Researcher: The target is a bacterial NIPSNAP domain-containing protein: MIIERLTFHVKYGQGDALLGVIREFSKKFASELTGSNNGFRVCTDQTGPMFTVTWDTEFPNLKTWADFEEKSQSVFAREDWQAWFAKMQPLVERGERQLLSVVDM

The starting nanobody, numbered sequentially along its chain, is: EVQLVESGGGLVQAGGSLRLSCAASGSIFGRYLVGWYRQAPGKQRVVVASIDSKGETNYSNSVKGRFTISRDNAKNTVYLQMNSLKPEDTAVYYCWLLESLVGFYWGQGTQVTVSS

This is the structural model for those sequences.
């Protein structure tokens, strides 16, 4: 199991706005990109920096993640996606991506 | 980290042409969507053109038929040929590279001014 973790360092006071924009993404694009119903989780930090949002997406394996990455690049080119991204990007100071392997315990 | 440096901006009369260039560092240029946006003072950015890793292009309606985006992956460079320029094309032009939702990179911008 692979987890892609996106970490958003949100501008002061923009956390609720970012969550709203992410909900819009979920309605408009998520099923098209993943081809399925679930496997993502959005969290806010309760104890660390108050303006941090994480967005985790689960993939069965690296091949599935690589296919998702390639498809995302074609979706990024579309006008509807660009209009969405233009709302999201100004809310975020910076972000990071991690690709995590789940260890069986 | 990707660094982008734009060049080729300037002052030009309406109907004229300019060619913008953007050099990228960081070596993975050929895998990602790259493009140009422009921003006039006090306005939000507007996407102008993009070109994907397969060479497929997209243009905003305001520039279709006048602007041409191209890329040279061997030189890590993206170009914007701007023909039939209009005063409304006046803006700072930024090249950008989109790796992911959190991996969006842009340069310092190059000023384009089109006089009537």
């Amino acid at each position: 199991m692979i987890i892609e973790r996106l970490t958003f360092h949100v501008k002061y006071g923009q956390g609720d706005a970012l969550l709203g924009v992410i909900r819009e993404f979920s309605k408009k694009f998520a099923s098209e990109l993943t081809g399925s119903n679930n496997g993502f989780r959005v969290c806010t930090d309760q104890t660390g920096p108050m303006f941090t949002v994480t967005w985790d997406t689960e993939f069965p394996n690296l091949k599935t993640w690589a296919d998702f990455e390639e498809k995302s690049q074609s979706v990024f080119a579309r006008e509807d996606w660009q209009a969405w991204f233009a709302k999201m990007q100004p809310l975020v100071e910076r972000g990071e991506r991690q690709l995590l392997s789940v260890v069986d315990m | 980290e990707v660094q982008l440096v734009e060049s080729g901006g300037g002052l030009v009369q309406a109907g004229g042409s300019l060619r913008l260039s953007c050099a990228a560092s960081g070596s993975i240029f050929g895998r990602y969507l790259v493009g140009w946006y422009r921003q006039a003072p006090g306005k939000q950015r507007v996407v102008v053109a993009s070109i994907d890793s397969k060479g497929e292009t997209n243009y905003s309606n305001s520039v279709k038929g006048r602007f041409t985006i191209s890329r040279d992956n061997a030189k890590n460079t993206v170009y914007l040929q701007m023909n039939s320029l209009k005063p409304e094309d006046t803006a700072v032009y930024y090249c950008w590279l989109l790796e992911s939702l959190v991996g969006f990179y842009w340069g310092q911008g190059t000023q384009v001014t089109v006089s009537s």

Modeller: All structures and outcomes here are computed predictions, untested by experiment.

Researcher: The first step is K54Y/N58M in the binder's CDR2, where K54 grazes target E70 and N58 grazes target A77. Should I worry about binding?

Modeller: Yes, it is predicted to worsen, and no reliable pose emerges. Such light contacts do little to explain the loss. The starting design remains the current lead.

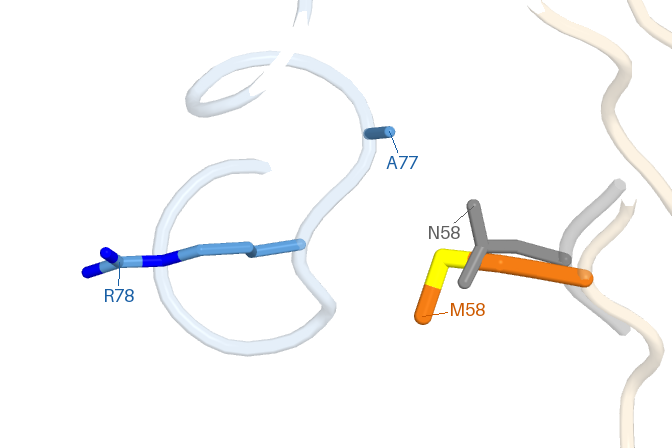
N58M near target A77 and R78, with the old side chain gray, the new one orange and target residues blue. In every panel, a dashed line is a polar contact in that particular model; a bond that most other predictions lack is treated as absent in the text.

Researcher: Binder L33, in CDR1, rests on target F76 and A77, and L98, in CDR3, on F76, W81 and F85. Both make backbone hydrogen bonds with target Q73. Does L33V/L98W preserve binding?

Modeller: No, predicted binding falls sharply, with no dependable pose. Valine may reach too little of this helical surface, or tryptophan may crowd it.

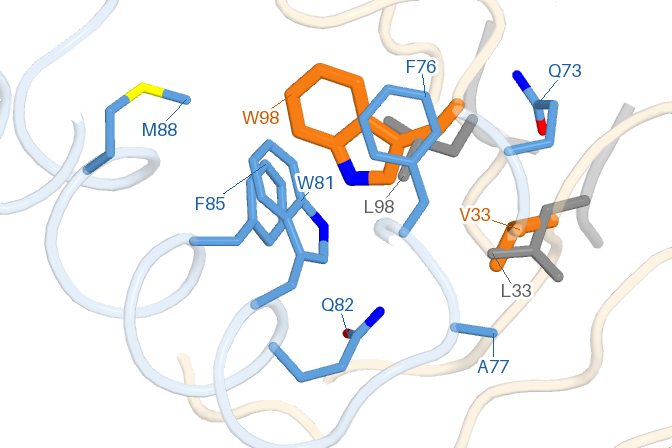
L33V/L98W with target Q73, F76, A77, W81 and F85.

Researcher: Would L33W/S100N leave binding unaffected? Besides the L33 contacts, it involves CDR3's S100, which leans on target R97.

Modeller: No, binding is expected to drop steeply, and the pose is uncertain. Both replacements add bulk, so either could be short of room.

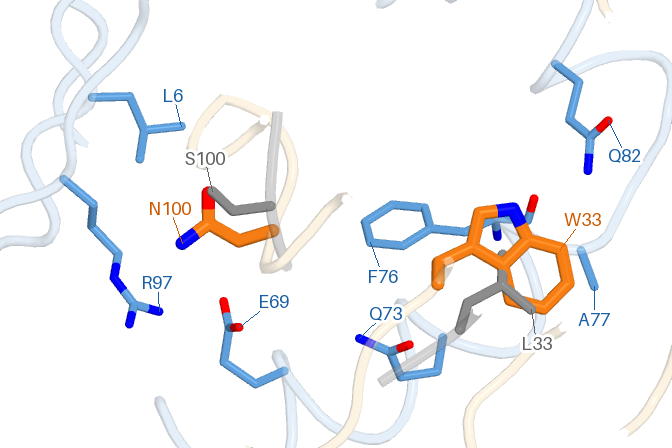
L33W/S100N with target Q73, F76, A77 and R97.

Researcher: How does L33P/N58D alter recognition? Both original residues touch target A77, N58 only faintly.

Modeller: Predicted recognition worsens, without a trustworthy pose. Proline constrains the backbone and removes its hydrogen-bond donor, while aspartate adds charge, and their effects can't be separated.

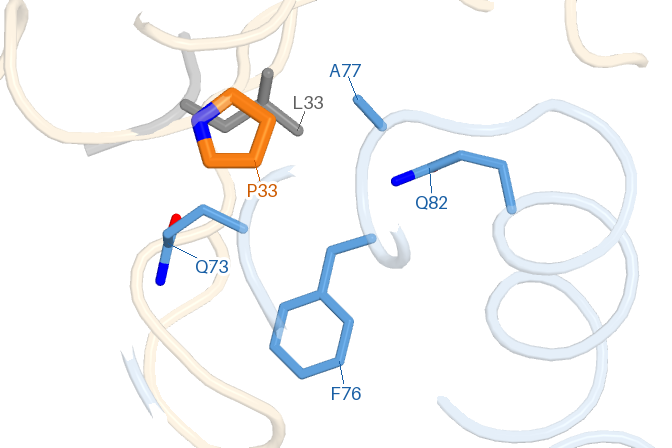
L33P with target Q73, F76, A77 and Q82.

Researcher: Any benefit from L101D? This CDR3 leucine nestles among target L6, W55, W81 and W84.

Modeller: None, it is a major predicted liability, leaving no credible pose. Burying a charge in that hydrophobic pocket is probably very costly.

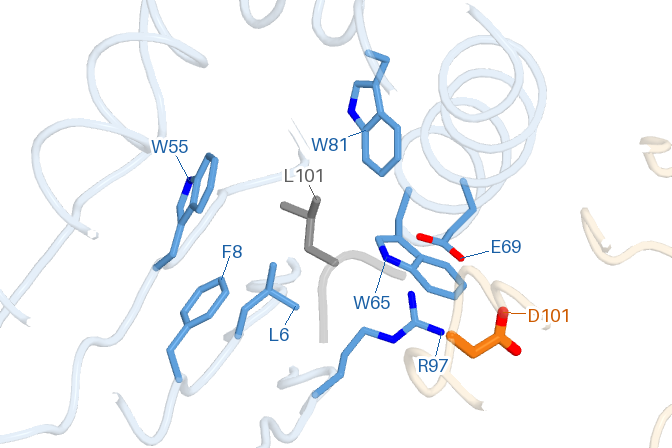
L101D, overlaid on the earlier pose, with target L6, F8, W55 and W81.

Researcher: In CDR1, Y32 skims target Q73, beside L33 on F76 and A77. True or false: Y32W/L33G weakens binding.

Modeller: True, it is predicted to be much weaker, and the pose is unresolved. Glycine removes leucine's packing, a plausible cause, though tryptophan may contribute. The starting design still leads.

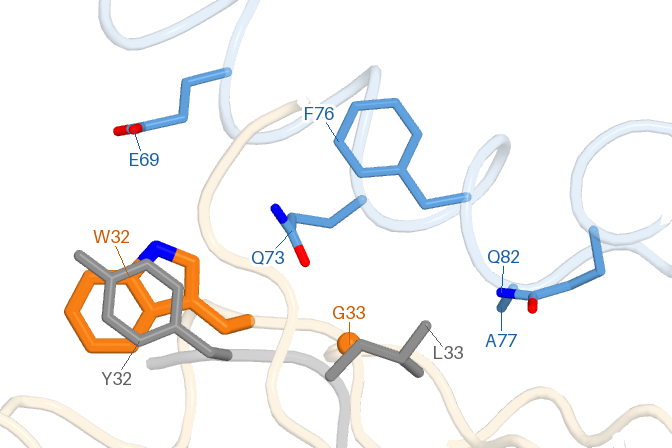
Y32W/L33G with target E69, Q73, F76 and A77.

Researcher: Could L98F alone wreck binding? That leucine lies against target F76, W81 and F85, and its backbone bonds to Q73.

Modeller: No, the prediction is that it enhances binding. Phenylalanine keeps those aromatic neighbours and probably fills the space between them better. Binder positions 33, 98 and 99 lose their backbone bonds to Q73, but R31 gains one, and L33 and D52 now rest against it. L98F becomes the current lead.

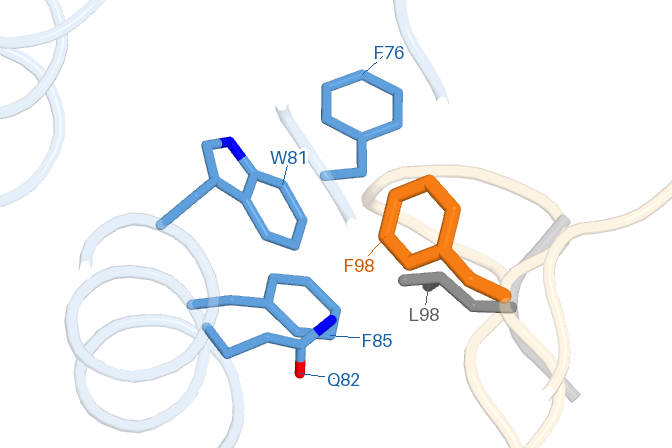
L98F among target F76, W81, Q82 and F85.

Researcher: Binder L101 now also reaches target F8, F85 and M88, while V102 sits on the strand residues L6, F8, G95, E96 and R97. Does binding survive L101P/V102G?

Modeller: No, it is greatly reduced in the prediction, with no settled pose. The pair strips away hydrophobic bulk and probably reshapes the CDR3 tip.

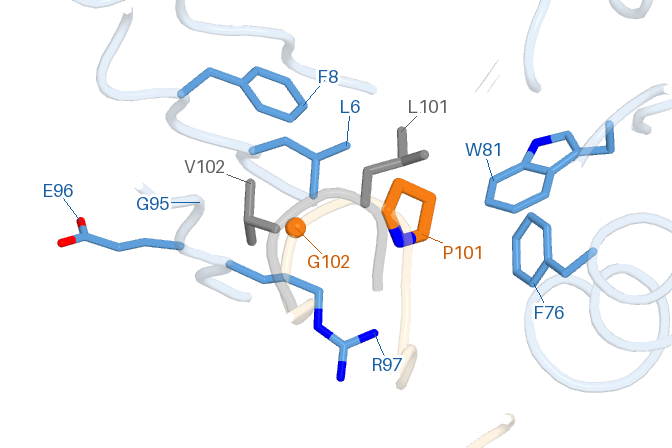
L101P/V102G with target L6, F8, W81, G95, E96 and R97.

Researcher: Binder S100 only brushes target R97 in this lead. Is it true that S100G would make no difference?

Modeller: No, modelled binding drops heavily and the pose becomes unreliable. That faint contact doesn't explain it. Serine may help hold the loop in shape, which flexible glycine would do poorly.

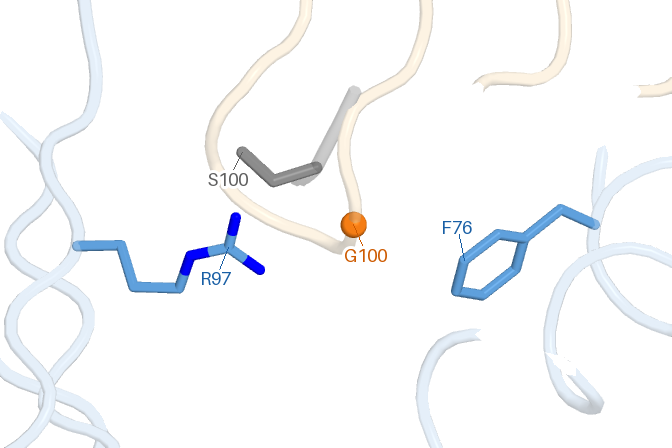
S100G near target F76 and R97.

Researcher: How does L101I affect recognition, with that leucine enclosed by target L6, F8, W55, W81, W84, F85 and M88?

Modeller: Recognition is predicted to be far poorer, with no convincing pose. Isoleucine is the same size and similarly hydrophobic but branches nearer the backbone, so shape seems to matter.

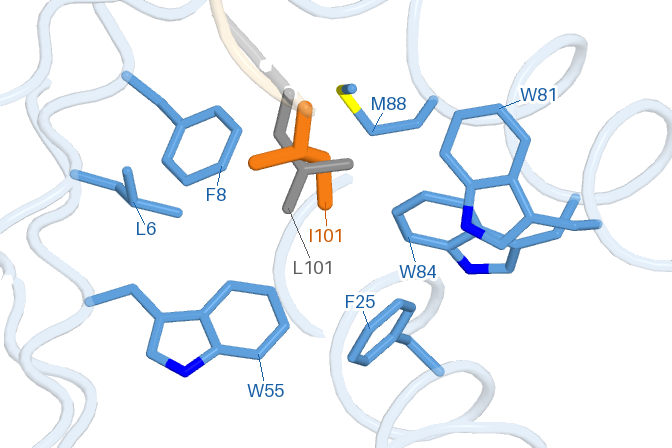
L101I with target L6, F8, W55, W81, W84 and M88.

Researcher: Any gain from L101F, exchanging that leucine for a ring in the same largely aromatic pocket?

Modeller: None, the predicted loss is large and the pose again uncertain. Together with aspartate and isoleucine, this suggests a pocket closely fitted to leucine. L98F keeps the lead.

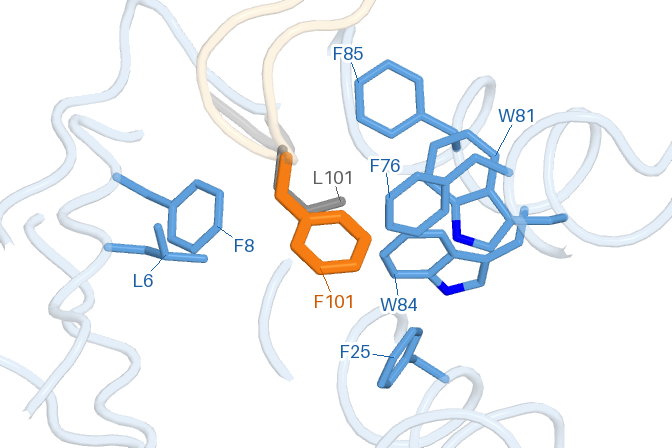
L101F with target L6, F8, W81, W84 and F85.

Researcher: In CDR2, D52 lies against target Q73 and K54 against target E70. True or false: D52T/K54R makes a weaker binder.

Modeller: False, it is predicted to be stronger. T52 keeps the Q73 contact, R54 adds a salt bridge to E70, and binder E56 gains a hydrogen bond to target S74. Removing a negative charge and offering arginine may both suit this acidic stretch of helix, though neither is tested alone. Both join L98F in the current lead.

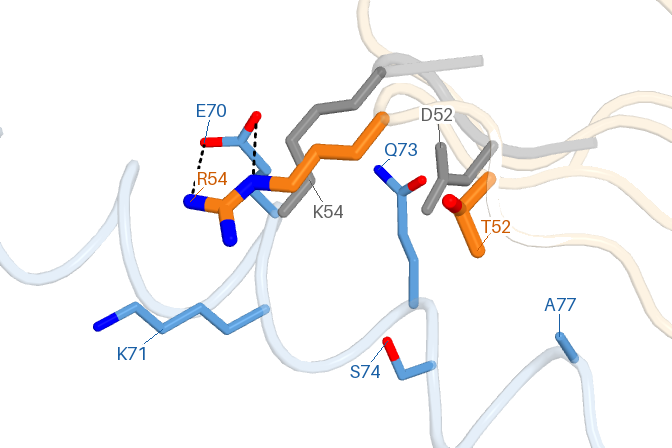
D52T/K54R with target E70, K71, Q73 and S74.

Researcher: Should I worry about Y59N/L101D? CDR2's Y59 hardly reaches target E79, while L101 fills the hydrophobic pocket.

Modeller: Yes, predicted binding is far worse, with no secure pose. L101D did similar damage alone, so it is probably enough to account for this.

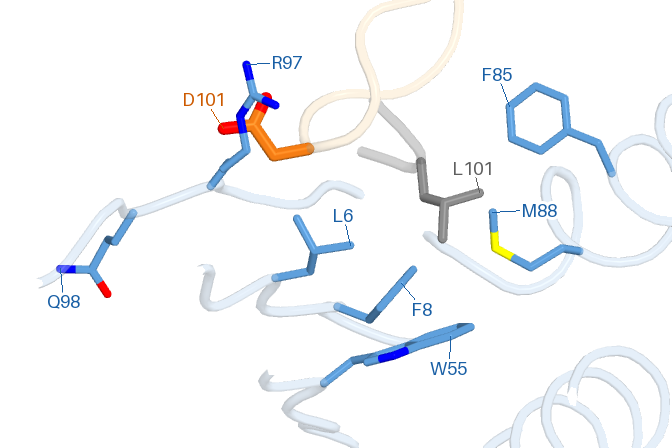
L101D, overlaid on the earlier pose, with target L6, F8, W55, F85 and M88.

Researcher: Is binding preserved with L33K/S53G? Binder L33 covers target Q73, F76 and A77, and CDR2's S53 hydrogen-bonds to Q73, partly through backbone.

Modeller: No, it is expected to fall a long way, and no pose is reliable. Lysine brings charge to a largely nonpolar patch, and glycine removes serine's hydroxyl. Either could be responsible.

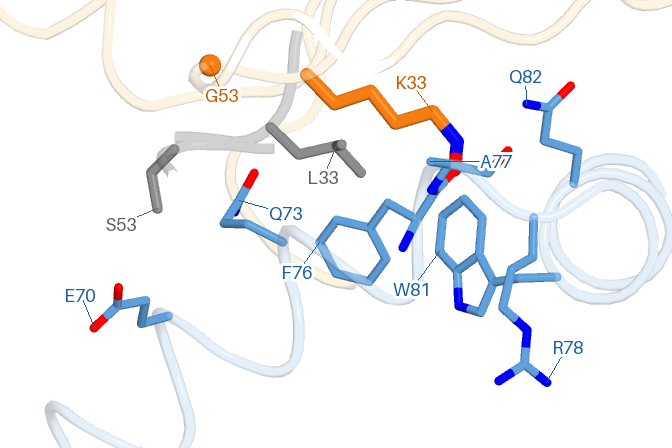
L33K/S53G with target E70, Q73, F76 and A77.

Researcher: Would Y59F/V102Y leave binding as it is? Binder Y59 grazes target E79, and V102 lies across L6, F8 and G95 to R97.

Modeller: No, computed binding declines sharply. F59 makes no lasting contact. Y102 gains a hydrogen bond to R97 but loses F8, and binder S100 slips off R97. Tyrosine may be too large to sit where valine does, although the edits aren't separated.

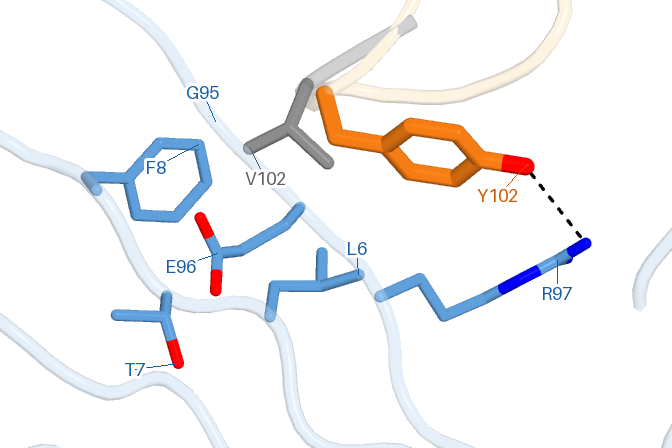
V102Y with target L6, F8, G95, E96 and R97.

Researcher: What does L33P/F104D do to recognition? Binder L33 touches target Q73, F76 and A77, and CDR3's F104 rests on F85 and Q89.

Modeller: Predicted recognition becomes much worse. P33 retains only Q73, while D104 stays on F85 and hydrogen-bonds to Q89. Binder Y32 and E99 gain polar links to target R97, V47 shifts from target Q82 to E79, and E56 loses S74. The new bonds may not repay the lost packing on F76 and A77.

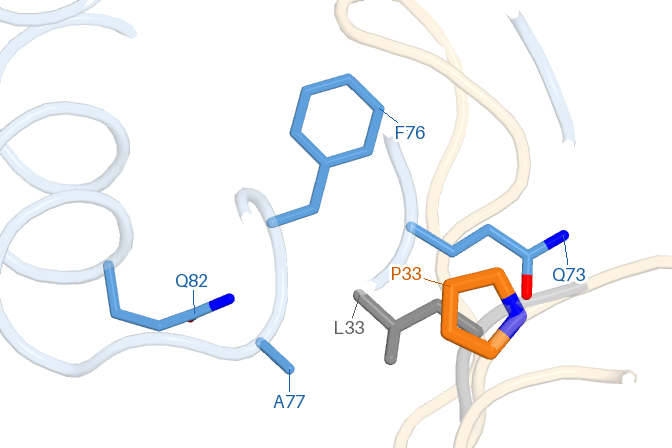
L33P with target Q73, F76, A77 and Q82.

Researcher: Any benefit from Y59R, where the binder's tyrosine just skims target E79?

Modeller: Essentially no predicted benefit or harm. Arginine finds no stable partner despite the nearby acid, and binder Y37 loses a hydrogen bond to target Q82. Position 59 looks peripheral, which points to V102Y in the earlier pair. The current lead keeps Y59.

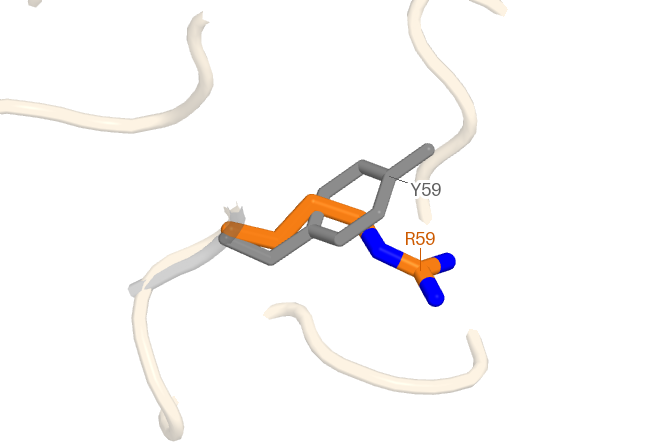
Y59R, with no target residue close enough to be drawn.

Researcher: Binder N58 now sits against target A77, and F104 against F85 and Q89. True or false: N58Y/F104D weakens binding.

Modeller: False, predicted binding strengthens. Y58 spans A77 and the loop residue R78, and D104 keeps F85 while hydrogen-bonding to Q89. Binder S50 gains contact with A77 and a hydrogen bond to Q82, and V47 moves from Q82 to E79. The ring's broader coverage and the new bonds may all help. Both replacements enter the current lead, and D104's presence here makes proline the likelier culprit in L33P/F104D.

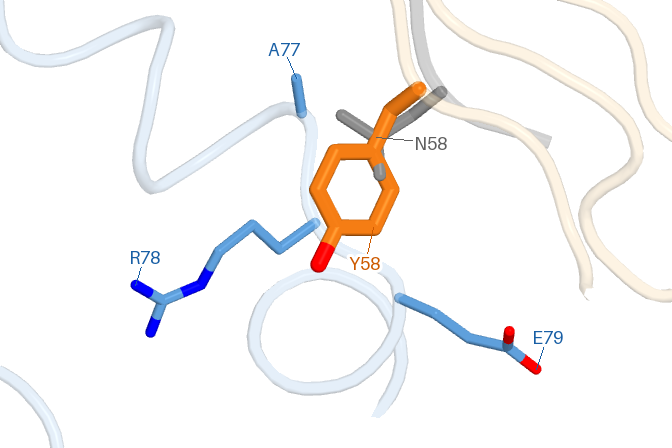
N58Y with target A77, R78 and E79.

Researcher: Might Y32Q spoil binding? That CDR1 tyrosine has only a glancing contact with target Q73.

Modeller: No, it seems to leave predicted binding alone. Glutamine touches Q73 just as lightly, so the ring appears dispensable. The current lead stays.

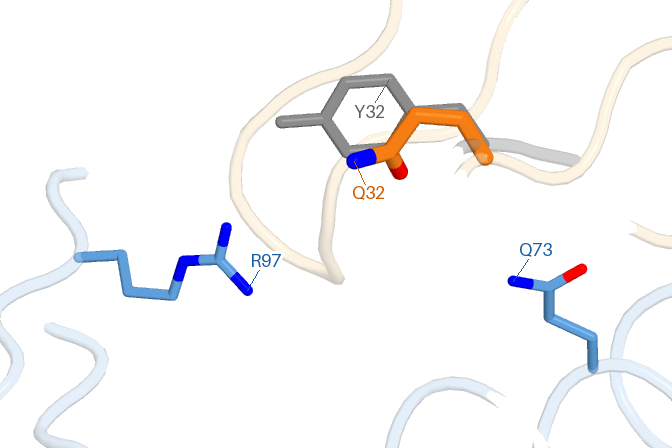
Y32Q near target Q73 and R97.

Researcher: Which design is best overall?

Modeller: The one carrying D52T/K54R/N58Y/L98F/F104D, with a confidently modelled interface and far better predicted binding than the start: EVQLVESGGGLVQAGGSLRLSCAASGSIFGRYLVGWYRQAPGKQRVVVASITSRGETYYSNSVKGRFTISRDNAKNTVYLQMNSLKPEDTAVYYCWLFESLVGDYWGQGTQVTVSS

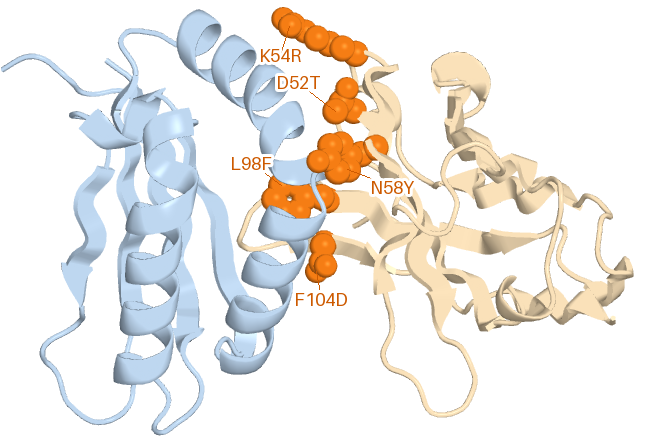
The final complex, with the target pale blue, the binder pale orange and the changed side chains as orange spheres.

Researcher: What does this target want from a binder?

Modeller: The predictions favor closely fitted hydrophobic side chains. Binder position 101 wants leucine among target L6, W55, W81, W84 and F85. Phenylalanine suits 98, against F76, W81 and F85. Valine at 102 covers the target's strands and leucine at 33 covers F76 and A77, though both were only changed alongside other positions. Serine at 100 appears important despite its modest contact.

Around that core, the predictions favor hydrogen bonds from binder R31 and S53 to target Q73, from E56 to S74, and from Y37 and S50 to Q82. T52 with R54 suits the helix at Q73 and E70, although the salt bridge doesn't persist in the final model. Y58 over A77 and R78 is favored together with D104 beside Q89.

Binder positions 32 and 59 show some tolerance. The changes to avoid are charge, altered branching or a ring at 101, glycine at 100, and probably any large change of size or character at 33 or 102.